User: The target is thioredoxin domain-containing protein 17 from the salmon louse, Lepeophtheirus salmonis, and the binder is a nanobody.

Target: MKADVHGYEGFLSKVKEMEALGGTLAVLFTGSIDPSSGKSWCPDCVVAEPIVDSVMKDKTEVHFLRVFVGPRDFWKDPQCPFRTNPDTRLKSIPTLIIWKSQSKLDGYDITDPNLIAMLFED

Starting nanobody: QVQLVESGGGLVQAGGSLRLSCAASRRDISLSRAAWFRQAPGKEREFVAKISGSGDSTTYGDSVKGRFTISRDKGKNTVYLQMDSLKPEDTAVYYCAALGPLPGGRRRVIRAYWGQGTQVTVSS

Where do they meet?

Expert: Mainly at the target's C-terminal end: a strand from Gln102 to Leu105, a helix bearing Asn114, Leu115, Met118 and Leu119, and an acidic tail, Glu121 and Asp122. Numbering is sequential along each chain, not by an antibody scheme. All structures and binding outcomes here are predicted, not measured.

User: The binder's Ser54, in CDR2, shares a backbone hydrogen bond with the target's Asp122. Is the target predicted to be bound less tightly after Ser54 to Leu?

Expert: Yes, less tightly. Leucine only grazes Asp122, and the binder's Gly53 loses its backbone bond to Glu121, though Ser52 gains a hydrogen bond there. The larger side chain may displace the loop.

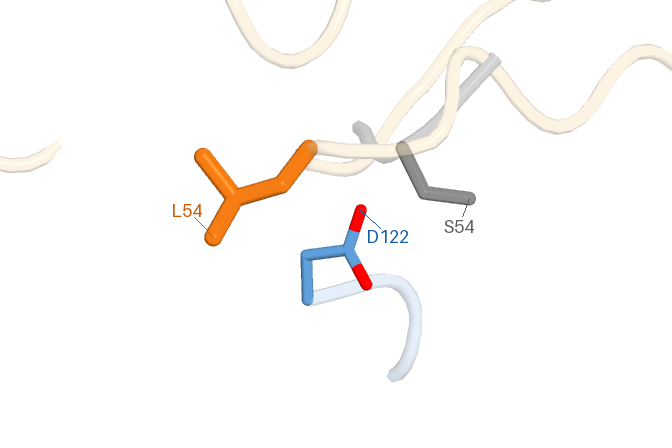
Ser54 to Leu beside Asp122, with the old side chain gray, the new one orange and target residues blue. Only one of the repeated predictions is pictured each time, with dashes for its possible hydrogen bonds; the text counts only contacts that most of the models share.

User: Does Ser54 to Glu, at that same contact, hurt predicted binding?

Expert: Yes, it hurts. Glutamate finds no lasting partner. Ser52 again bonds to Glu121, but the binder's Ala35 and Lys50 stop packing on the helix. Size may again matter, perhaps compounded by repulsion from the acidic tail.

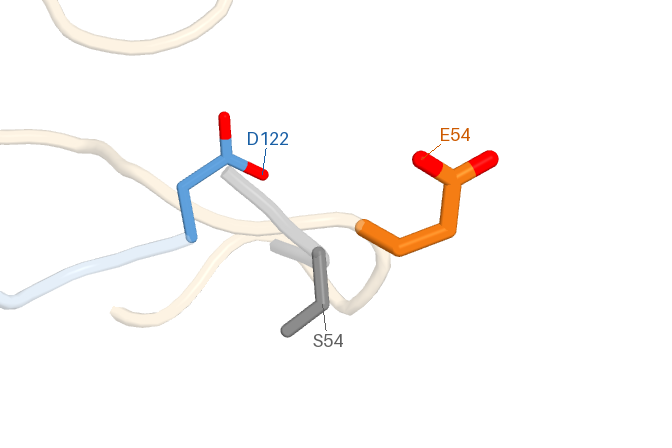
Ser54 to Glu beside the target's Asp122.

User: The binder's Arg33 bonds to the backbone of Met118 and Leu119 and pairs with Asp122. Its Lys50 touches Asn114 and pairs with Glu121, and its Leu99 rests on Met118 and Leu119. With Arg33 to His, Lys50 to Tyr and Leu99 to Ile, does the modelled hold change?

Expert: Yes, it loses much of its hold, and no reliable pose emerges. Removing both positive partners of the tail is a plausible cause, though the replacements aren't separated.

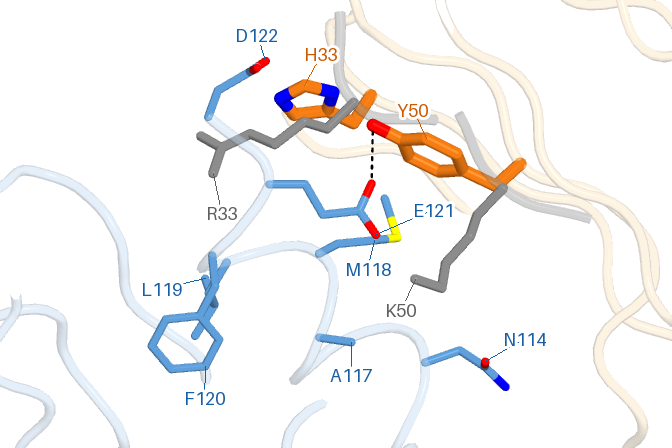
Arg33 to His and Lys50 to Tyr near the target's Asn114, Met118, Glu121 and Asp122.

User: Arg107, in CDR3, lies near the target's likewise positive Arg89. Would Arg107 to Tyr hurt the predicted grip?

Expert: No, it should hold steady. Tyrosine packs on Arg89, yet trading repulsion for contact brings no clear gain, suggesting a peripheral position. The starting design remains the incumbent.

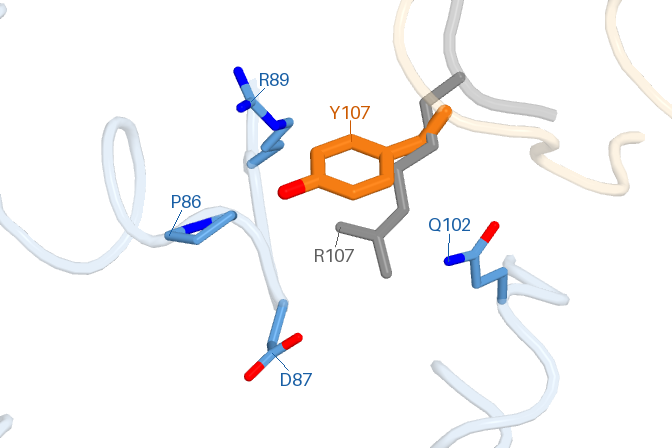
Arg107 to Tyr near the target's Pro86, Asp87, Arg89 and Gln102.

User: The binder's Ser52 rests on Glu121, and Arg108 grazes Gln102. Its Ile110 makes backbone bonds with Gln102 and Lys104 and packs on Ser103. Is predicted binding looser after Ser52 to Leu, Arg108 to Leu and Ile110 to Arg?

Expert: Yes, far looser, with no dependable pose. Crowding at 52 or a charge against the strand could be responsible.

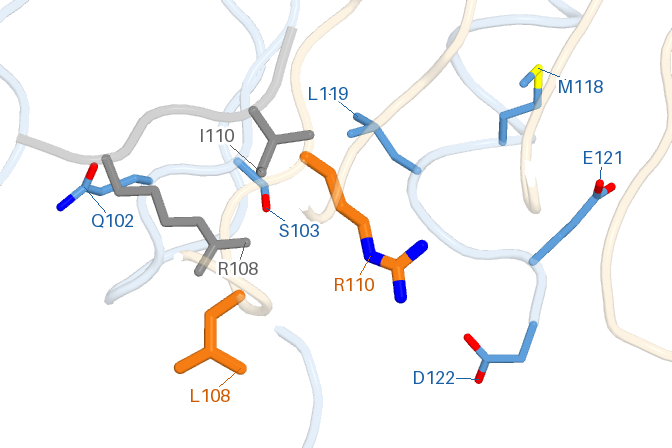
Ile110 to Arg and Arg108 to Leu, with the target's Gln102, Ser103 and Leu119.

User: Besides Lys50's pairing with Glu121, the binder's Ala97 brushes Leu115 and its Arg111 sits near the positive Lys104. Do Lys50 to Val, Ala97 to Leu and Arg111 to Ser hurt computed binding?

Expert: Yes, badly, and the complex can't be placed with confidence. The lost salt bridge is one suspect, and added bulk at 97 another.

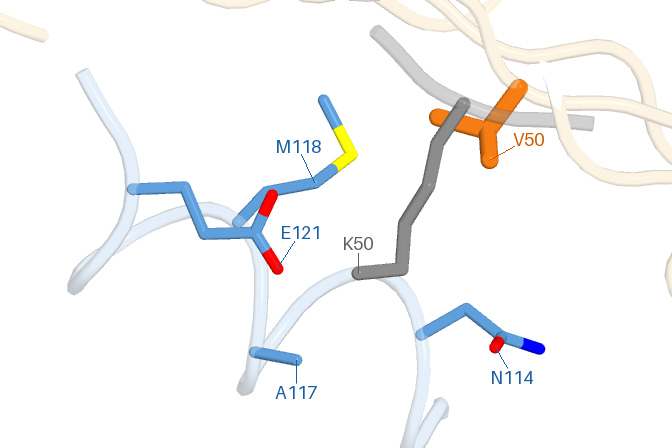
Lys50 to Val near the target's Asn114, Met118 and Glu121.

User: Back to the binder residues by Glu121, Arg89 and the strand. If we swap in Ser52 to Val, Arg107 to Glu and Ile110 to Leu, is the predicted hold any different?

Expert: Not really. Valine still packs on Glu121, glutamate has no stable contact, and leucine keeps Ser103 and the Lys104 bond but not the Gln102 bond. The binder's Ala112 gains contact with Asp109, while Arg33 and Lys50 lose some packing. These shifts may offset each other, and the incumbent stays.

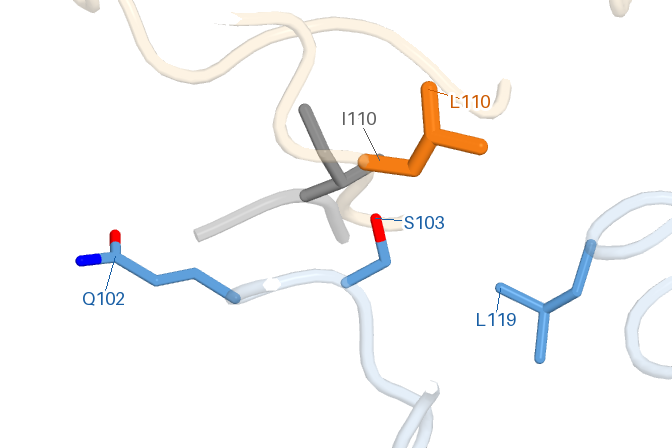
Ile110 to Leu near the target's Gln102, Ser103 and Leu119.

User: Would Ser52 to Arg alone, beside Glu121, hurt the modelled grip?

Expert: Yes, it would weaken it greatly, leaving no trustworthy pose. Opposite charges look attractive, but this spot probably lacks room for a long side chain.

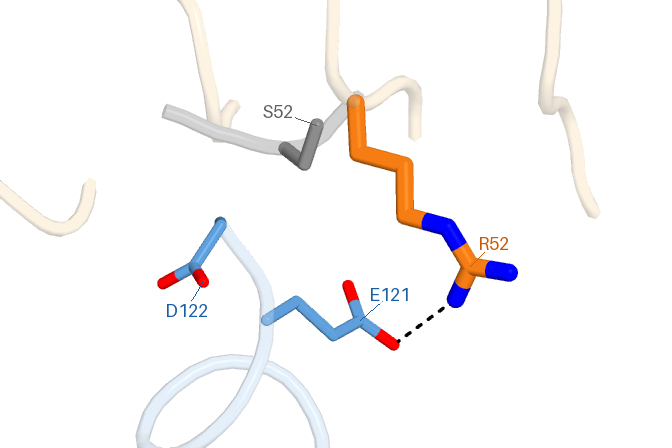
Ser52 to Arg beside the target's Glu121 and Asp122.

User: Val109, in CDR3, only skims the target's Gln102. Is the target predicted to be held less tightly after Val109 to Thr?

Expert: No, more tightly, and this mutant becomes the incumbent. Threonine lightly touches Gln102 and Lys104. A hydroxyl on a similarly shaped side chain may suit these polar neighbours, though such faint contacts explain little.

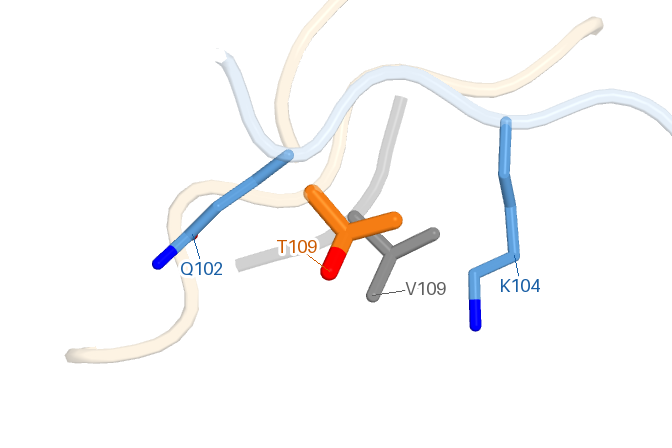
Val109 to Thr near the target's Gln102 and Lys104.

User: Next come Ser54 to His at the Asp122 contact, Leu99 to Val on Met118 and Leu119, and Arg108 to Asn by Gln102. Do they hurt the new incumbent's predicted binding?

Expert: Yes, severely, with no convincing pose. Valine may fall short of the hydrophobic patch, and histidine is another large residue at 54.

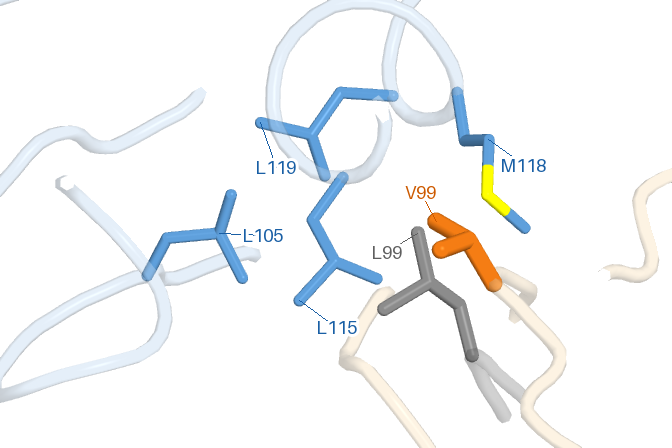
Leu99 to Val near the target's Leu105, Leu115, Met118 and Leu119.

User: The binder's Lys50, Ser52 and Gly53 all engage Glu121, and Lys50 also touches Asn114 and Met118. With Lys50 to Thr, Ser52 to Arg and Gly53 to Leu, does the computed hold change?

Expert: Yes, it drops sharply, and the pose is uncertain. Arg52 was damaging alone, so this says little about the other replacements.

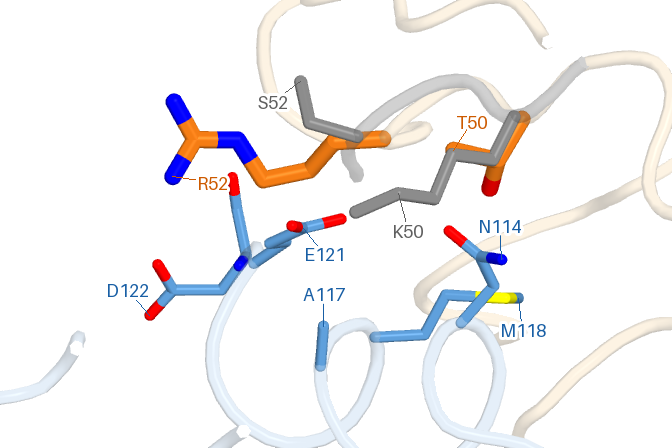
Lys50 to Thr and Ser52 to Arg, laid onto the incumbent's pose near the target's Asn114, Met118 and Glu121.

User: Ala35, in CDR1, packs on the target's Met118. Would Ala35 to Glu hurt the predicted grip?

Expert: Yes, it would weaken it drastically, and no credible pose remains. It probably forces a larger, charged group into a snug hydrophobic contact.

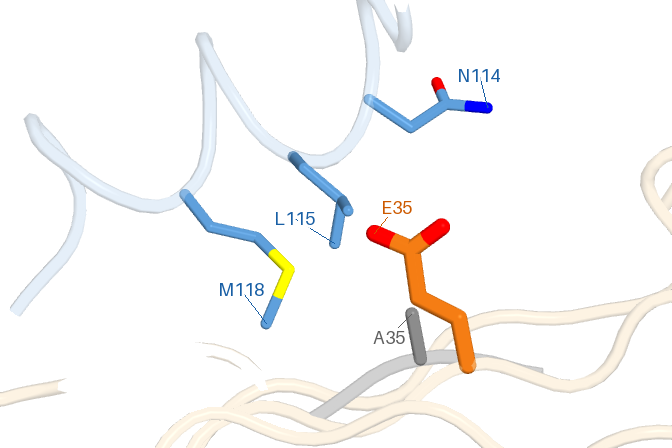
Ala35 to Glu near the target's Asn114, Leu115 and Met118.

User: In the incumbent's CDR3, Gly100 and Arg107 make no steady contact, and Arg111 grazes Lys104. Is modelled binding less tight after Gly100 to Ala, Arg107 to Asn and Arg111 to Thr?

Expert: No, tighter, and this mutant takes over as incumbent, keeping Thr109. Ala100 stays clear of the target, Asn107 brushes Gln102 and Thr111 brushes Lys104, so contacts don't explain the gain. A stiffer loop or less positive charge near Lys104 might, but no single replacement can be credited.

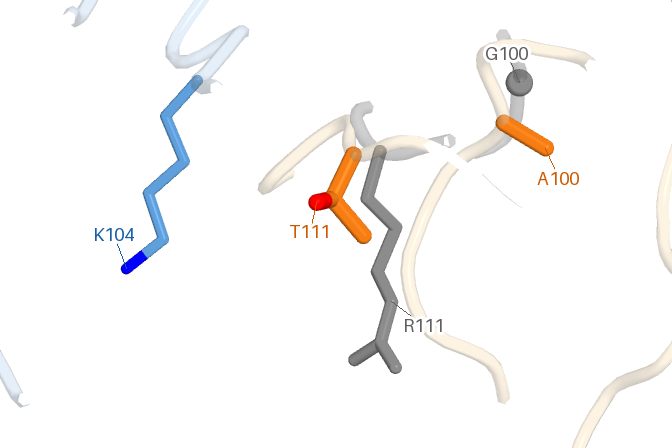
Arg111 to Thr and Gly100 to Ala, with the target's Lys104.

User: The binder's Lys50 still packs on Asn114 and pairs with Glu121. Does Lys50 to Asp hurt predicted binding?

Expert: Yes, greatly, with no reliable placement. A salt bridge likely turns into repulsion. Every mutant lacking this lysine fares badly, consistent with a need for its charge and reach.

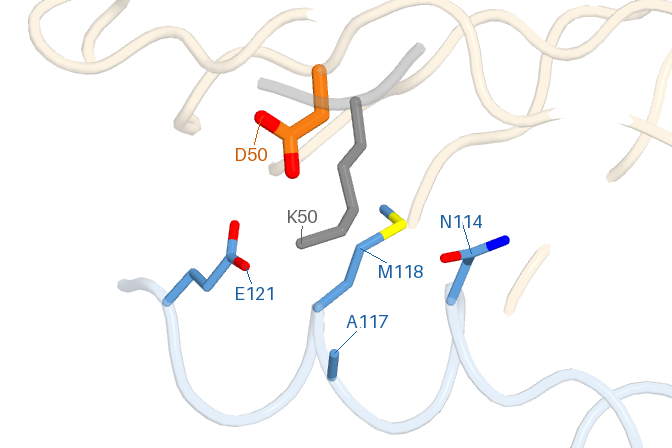
Lys50 to Asp near the target's Asn114, Met118 and Glu121.

User: The binder's Ser52 meets Glu121, Pro101 has no regular partner, and Ile110 lines the strand. If we swap in Ser52 to Thr, Pro101 to Trp and Ile110 to Leu, does the predicted hold differ?

Expert: Yes, it is much weaker. Tryptophan packs on Gln102, leucine keeps the strand contacts and Ala112 reaches Asp109. However, threonine hardly meets Glu121, Gly53 loses its bond there, and Lys50 leaves Asn114. Loosening around CDR2 may outweigh the added packing.

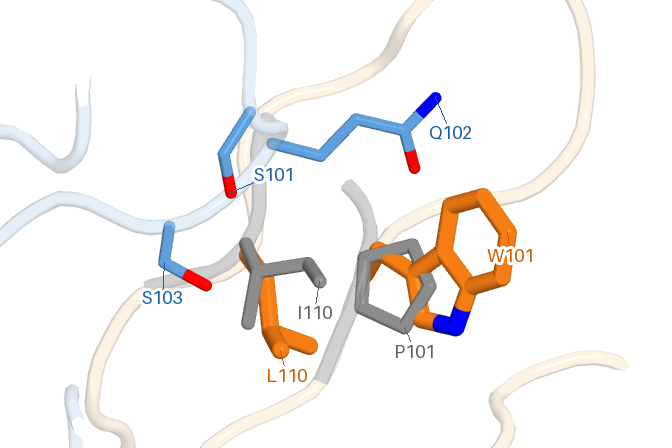
Ile110 to Leu and Pro101 to Trp near the target's Ser101, Gln102 and Ser103.

User: Would Pro101 to Trp and Ile110 to Leu hurt the computed grip if combined with Arg108 to Pro, where arginine skims Gln102?

Expert: Yes, they would weaken it a great deal. Tryptophan finds no partner, proline grazes Ser101, and leucine loses both backbone bonds. Thr109 trades Lys104 packing for a bond to Gln102, and Arg33 gains one to Glu121. Moving a proline may distort how CDR3 meets the strand.

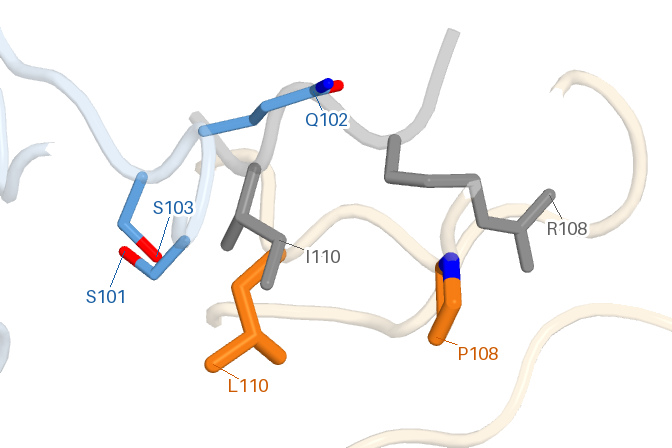
Ile110 to Leu and Arg108 to Pro near the target's Ser101, Gln102 and Ser103.

User: The binder's Pro103 has no steady contact either. Is the target predicted to be bound less tightly after Pro103 to Tyr, with Arg108 to Pro and Ile110 to Leu along the strand?

Expert: Yes, far less. Tyrosine makes no lasting contact, and proline only skims the target. Leucine keeps Ser103 and the Lys104 bond but loses the Gln102 bond, while Thr109 packs on Gln102. Leu110 was tolerated in an earlier combination, so the proline changes are likelier causes.

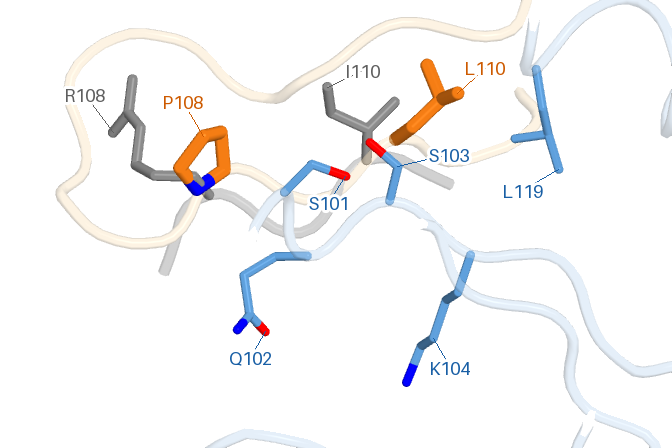
Ile110 to Leu and Arg108 to Pro, with the target's Ser101 to Lys104 and Leu119.

User: The incumbent's Arg33 bonds to the backbone of Met118 and Leu119, Ala34 brushes Met118, and Ser54 now just grazes Asp122. Do Arg33 to Ser, Ala34 to Pro and Ser54 to Thr hurt modelled binding?

Expert: Yes, heavily, and no pose is dependable. Serine probably can't reach the helix end, and proline may bend the binder's backbone, but their effects aren't separated.

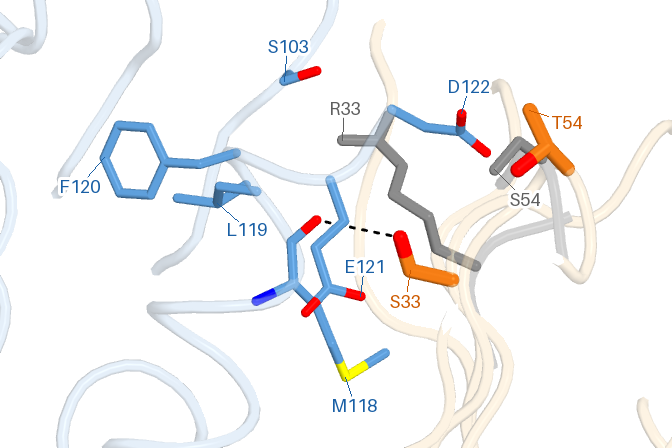
Arg33 to Ser and Ser54 to Thr near the target's Met118, Leu119, Glu121 and Asp122.

User: Which design comes out best?

Expert: The one with Gly100 to Ala, Arg107 to Asn, Val109 to Thr and Arg111 to Thr. It is predicted to bind better than the start, with moderate confidence in its interface.

Final nanobody: QVQLVESGGGLVQAGGSLRLSCAASRRDISLSRAAWFRQAPGKEREFVAKISGSGDSTTYGDSVKGRFTISRDKGKNTVYLQMDSLKPEDTAVYYCAALAPLPGGRNRTITAYWGQGTQVTVSS

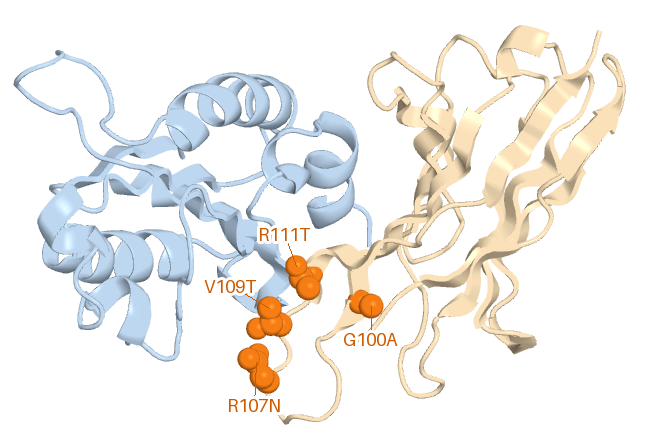
The final complex, target pale blue and binder pale orange, with side chains that differ from the start as orange spheres.

User: What does this target want from a binder?

Expert: The predictions favor hydrophobic cover for the helix: the binder's small Ala35 and its Leu99 on Met118, with framework residues Phe37, Phe47 and Trp114, never varied here, around Asn114 and Leu115. They favor long, positive side chains at the helix end, with Lys50 pairing with Glu121 and Arg33 bonding to the target's backbone, and small residues at binder positions 52 to 54.

Along the target's strand, they favor Ile110 with its backbone bonds, flanked by neutral polar residues such as Thr109 and Thr111, while position 107 is permissive. They disfavor acids at binder positions 35, 50 and 54, bulk at 52 and 54 and, less certainly, adding or removing CDR3 prolines.